# Side-chain swaps in a minibinder against Exodeoxyribonuclease III

The site on the DNA repair enzyme Exodeoxyribonuclease III poses a problem of polar recognition. It consists largely of loops rich in charged and hydrogen-bonding side chains, and a binder must compensate for the water it strips from them.

Target sequence: MKFVSFNINGLRARPHQLEAIVEKHQPDVIGLQETKVHDEMFPLEEVAKLGYNVFYHGQKGHYGVALLTKATPISVRRGFPDDGEEAQRRIIMAEIPSPLGNITVINGYFPQGESRDHPLKFPAKAQFYQNLQNYLETELKCDNPVLIMGDMNISPTDLDIGIGEENRKRWLRTGKCSFLPEEREWMSRLLKWGLVDTFRQANPQTMDKFSWFDYRSKGFVDNRGLRIDLLLASAPLAERCAETGIDYDIRSMEKPSDHAPVWATFRV

Starting binder, a helical protein of 81 residues: SMTPLEQAIELVDKGDLSPEGRREVRDVAAQIVAQIENGQSDLYDDEDFMFVASLLEEVGRVDNDPEIDALIDALLDAYSR

All structures and binding effects described here are computed predictions, and none comes from an experiment. Each mutant carries one swap in the binder and is compared with the baseline, the best design up to that point.

Mutant 1. Asp13Asn is predicted to be strongly deleterious. Asp13, in helix 1, lies against target Lys60 and forms a salt bridge with it, whereas the mutant cannot be placed reliably on the target. Asparagine has nearly the same shape but no charge, which suggests that the negative charge is what matters.

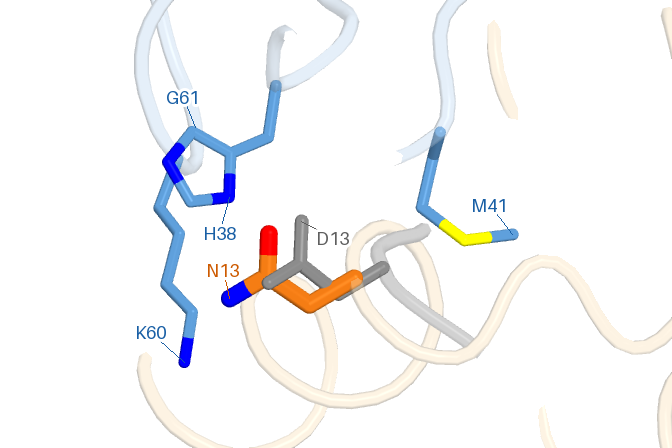
Asp13Asn overlaid on the baseline pose, with the old side chain in gray, the new one in orange, and target His38, Met41, Lys60 and Gly61 in blue. Each close-up shows one of several predicted models, with close polar atoms joined by dashes; the discussion ignores those that don't recur across predictions.

Mutant 2. With Arg61Phe, predicted binding is essentially unchanged, and the swap is not kept. Arg61, in helix 3, rests on target Ala13 and Pro15, while the phenyl ring lies against Pro15 and His16. The ring probably substitutes for the nonpolar part of arginine, so a positive charge appears dispensable here.

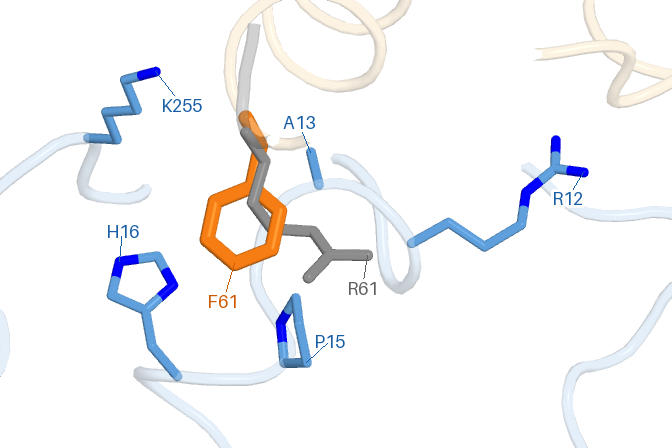
Arg61Phe with target Ala13, Pro15 and His16.

Mutant 3. Glu10Tyr gives a poorer predicted binder. Glu10, in helix 1, shares target Lys60 with binder Asp13 as a salt-bridge partner. No dependable binding mode emerges for the tyrosine mutant, so its contacts are unknown, but loss of the charge pair is a likely cause.

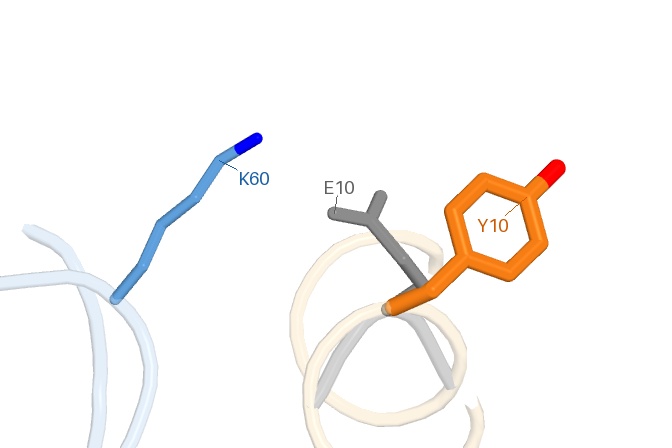
Glu10Tyr overlaid on the baseline pose, beside target Lys60.

Mutant 4. Predicted binding is reduced by Arg61Asp. Arginine covers target Ala13 and Pro15, and with aspartate the placement of the binder becomes uncertain. Since phenylalanine is tolerated, the likely fault is a short, charged side chain that offers little to this nonpolar patch.

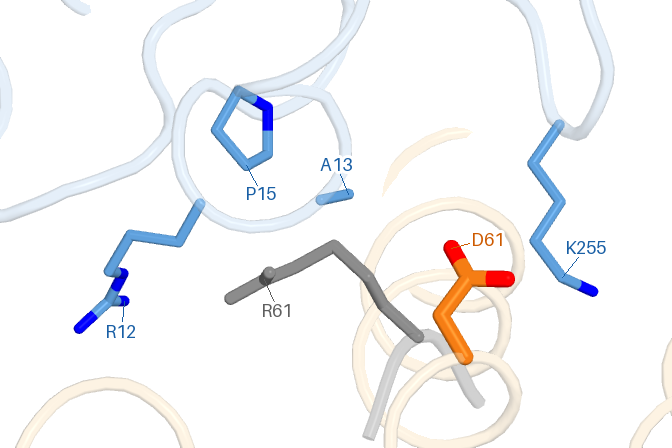
Arg61Asp overlaid on the baseline pose, with target Arg12, Ala13, Pro15 and Lys255.

Mutant 5. The modelled interface improves greatly with Asp46Arg, which enters the baseline. Asp46, in helix 3, pairs with target Arg216 but also sits near the like charge of target Glu114. Arginine forms a salt bridge with Glu114 instead. Elsewhere, binder Asp73 takes up Arg216, and binder Ser54 gains hydrogen bonds to target Asn9 and Lys36. Binder Glu47 loses its salt bridge to target Arg90 and its hydrogen bonds to target His62 and Tyr109. Turning a repulsion into an attraction, while Arg216 still has a partner, plausibly outweighs these losses.

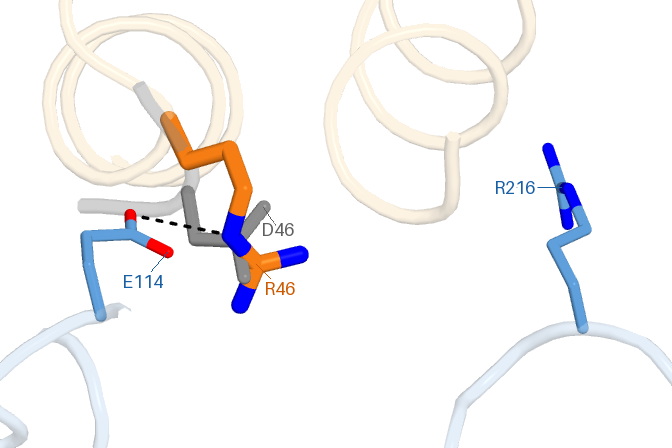
Asp46Arg with target Glu114 and Arg216.

Mutant 6. Ser80Ala is predicted to be neutral and is not carried forward. In the baseline, Ser80 of helix 4 hydrogen-bonds to target Asp214 and touches target Arg216. Alanine keeps only the latter contact, and binder Glu58 also loses its packing against target Ala13. The hydroxyl seems to add little, perhaps because water serves Asp214 equally well.

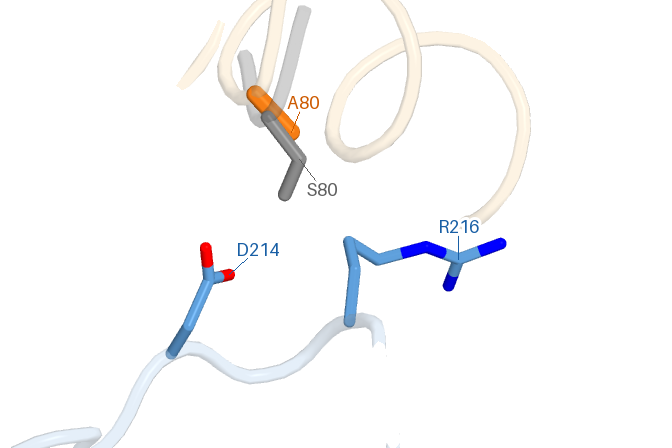
Ser80Ala with target Asp214 and Arg216.

Mutant 7. Glu47Val is far inferior by the score. From helix 3, Glu47 makes a hydrogen bond to target Tyr63 and a salt bridge to target Lys121. Valine makes neither and simply leans on target His62. A small nonpolar contact apparently cannot replace the reach and charge of glutamate.

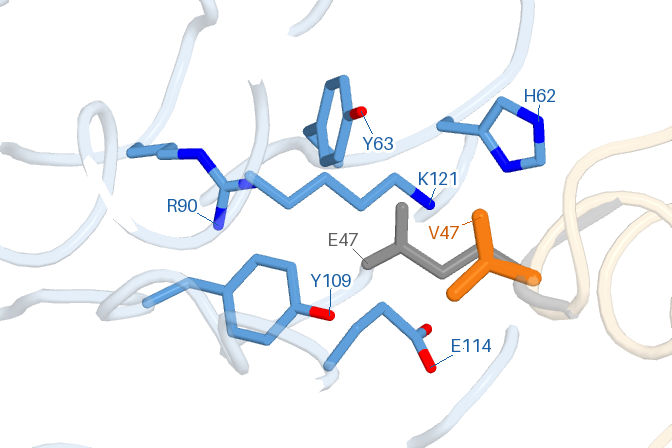
Glu47Val with target His62, Tyr63, Arg90 and Lys121.

Mutant 8. Ser54Thr is predicted to be beneficial and joins Asp46Arg in the baseline. Ser54, in helix 3, hydrogen-bonds to target Lys36 and Asn9, including the Asn9 backbone. Threonine retains the bond to Lys36 and also packs against that residue, although the Asn9 bonds are absent from this model. The added methyl group probably supplies a closer fit while the hydroxyl remains available.

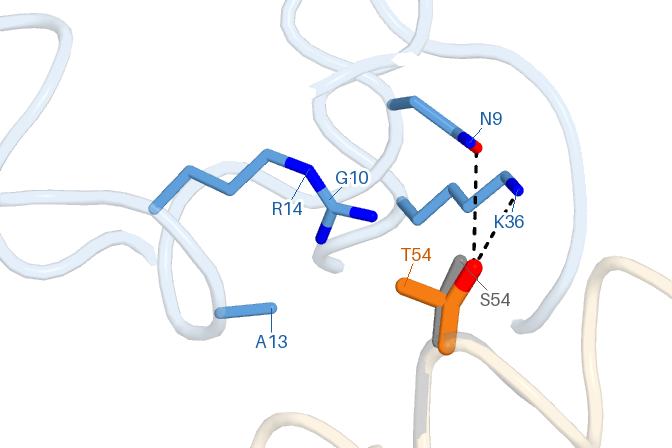
Ser54Thr with target Asn9, Gly10 and Lys36.

Mutant 9. Glu57Trp leaves predicted binding about the same, so glutamate stays. The salt bridge from this helix 3 position to target Arg14 gives way to packing of the indole against target Arg14 and Tyr215. The two kinds of contact appear to be of similar worth.

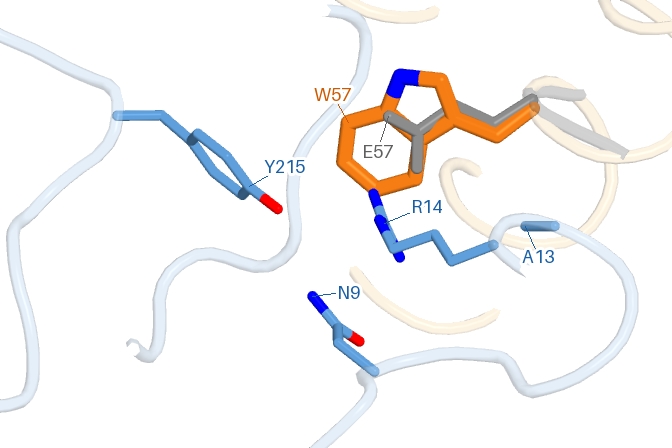
Glu57Trp with target Arg14 and Tyr215.

Mutant 10. Asp48Leu yields a much poorer predicted binder. Asp48, in helix 3, forms a hydrogen bond with target His62, and the leucine mutant has no well-defined position on the target. Leucine cannot make this side-chain bond, which may explain the loss, though one substitution cannot separate the effects of charge, polarity and bulk.

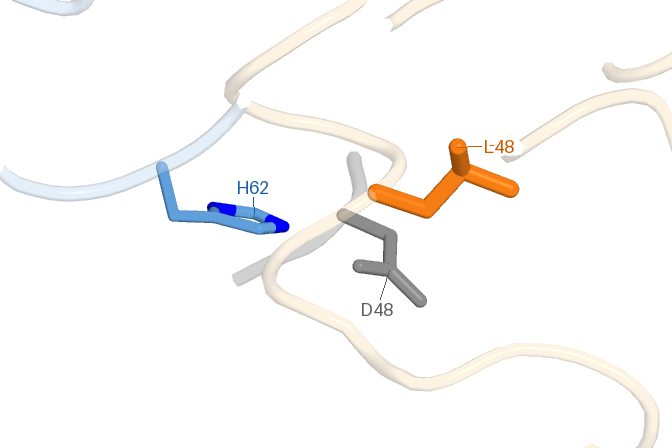
Asp48Leu overlaid on the baseline pose, beside target His62.

Mutant 11. Val12Arg sharply reduces predicted binding. Binder Val12, in helix 1, makes a backbone hydrogen bond to the target's Arg12, and the mutant gives no trustworthy complex. A long cationic side chain would lie near target Arg12, Lys36 and Lys60, so repulsion, crowding or both may be responsible.

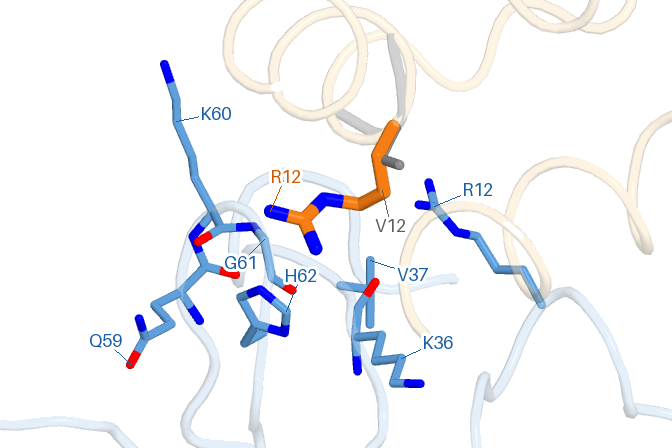
Binder Val12Arg overlaid on the baseline pose, with target Arg12, Lys36, Lys60 and His62.

Mutant 12. Val12Ser is superior by the score and is carried into the baseline. Serine preserves the backbone hydrogen bond to target Arg12 and adds a bond through its hydroxyl. Binder Asp13 also gains packing against target His38, as does binder Arg46 against target Glu114. Taken with the arginine result, this suggests that the position suits a small side chain able to accept a hydrogen bond.

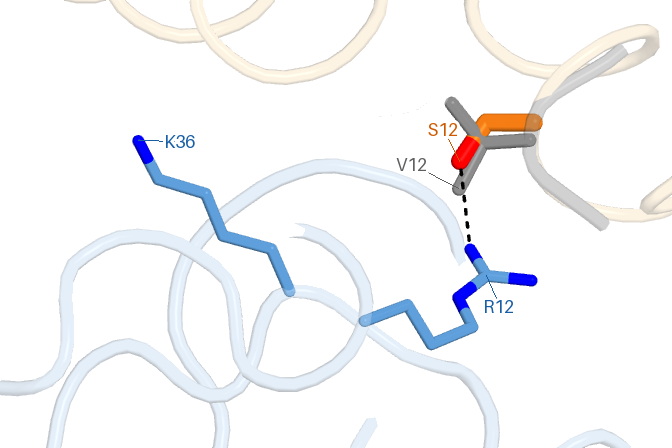
Binder Val12Ser with target Arg12 and Lys36.

Mutant 13. With Asp13Pro, the modelled interface deteriorates. In this baseline, Asp13 lies against target His38 and Lys60, with a hydrogen bond to the first and a salt bridge to the second. Proline only grazes target Arg12 and Met41, and binder Ser12 loses its side-chain bond to Arg12. As with asparagine, the missing carboxylate is a likely cause, and proline may also disturb the local backbone.

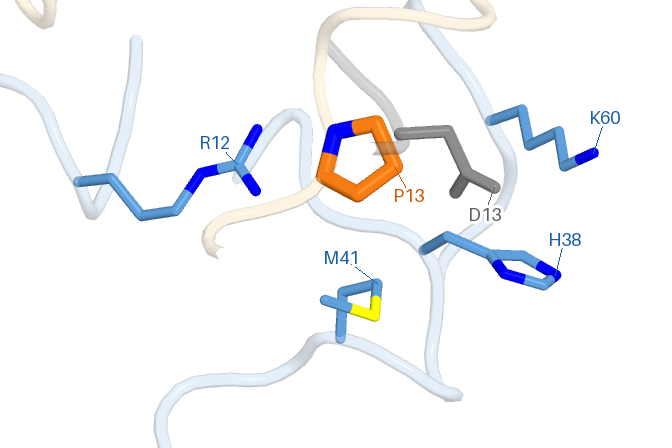
Asp13Pro with target Arg12, His38, Met41 and Lys60.

Mutant 14. Glu57Gln is neutral in the prediction, and the baseline stands. A hydrogen bond to target Arg14 replaces the salt bridge to the same residue. Glutamate, glutamine and tryptophan all contact Arg14 and fare alike, which implies that this position does not require a charge.

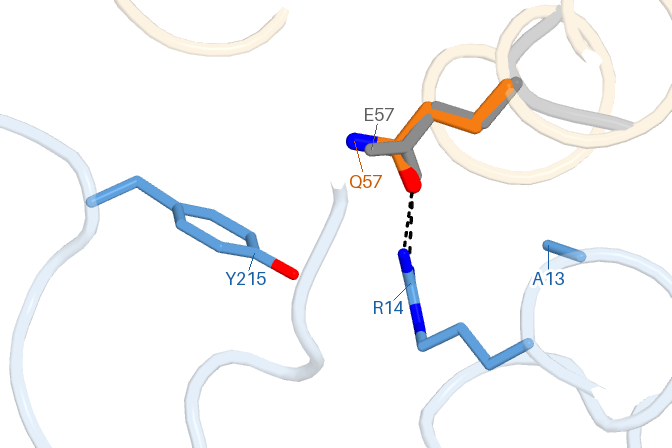
Glu57Gln with target Ala13, Arg14 and Tyr215.

The best design overall is Val12Ser/Asp46Arg/Ser54Thr. It is a far better predicted binder than the start, and its interface is modelled with confidence.

Final sequence: SMTPLEQAIELSDKGDLSPEGRREVRDVAAQIVAQIENGQSDLYDREDFMFVATLLEEVGRVDNDPEIDALIDALLDAYSR

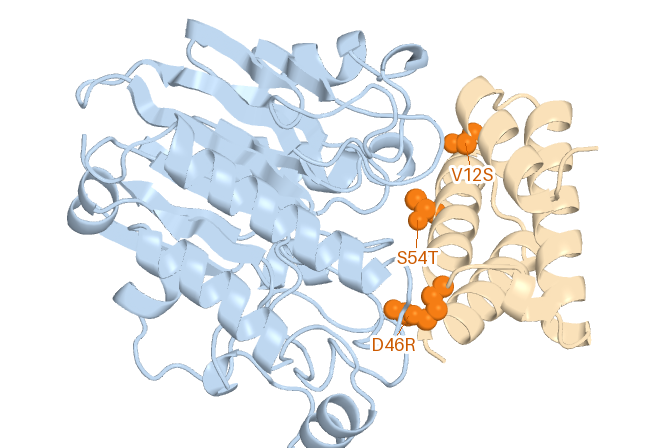
The whole final complex, with the target in pale blue, the binder in pale orange, and the Val12Ser/Asp46Arg/Ser54Thr side chains as orange spheres.

The predictions favor a binder that matches the target's charges locally. On helix 1, they favor acids at positions 10 and 13 facing target Lys60, and a small hydrogen-bonding residue such as serine at position 12 facing target Arg12. On helix 3, they favor glutamate at 47 for target Tyr63 and Lys121, and aspartate at 48 for target His62. Although the site is mostly basic, arginine is strongly preferred to aspartate at 46, beside target Glu114. Threonine is preferred to serine at 54, where in the final model it packs against target Lys36 and hydrogen-bonds to both Lys36 and Asn9.

Binder Ile9, Met50, Phe51 and Leu76 provide nonpolar packing, and binder Asp45, Glu58, Asp73 and Asp77 add salt bridges, but none of these is tested by a swap. There is latitude at binder positions 57 and 80, and at 61 if the side chain can still pack against target Pro15. The predictions disfavor removing the acids at 10, 13, 47 or 48, placing arginine at 12, and placing aspartate at 46 or 61.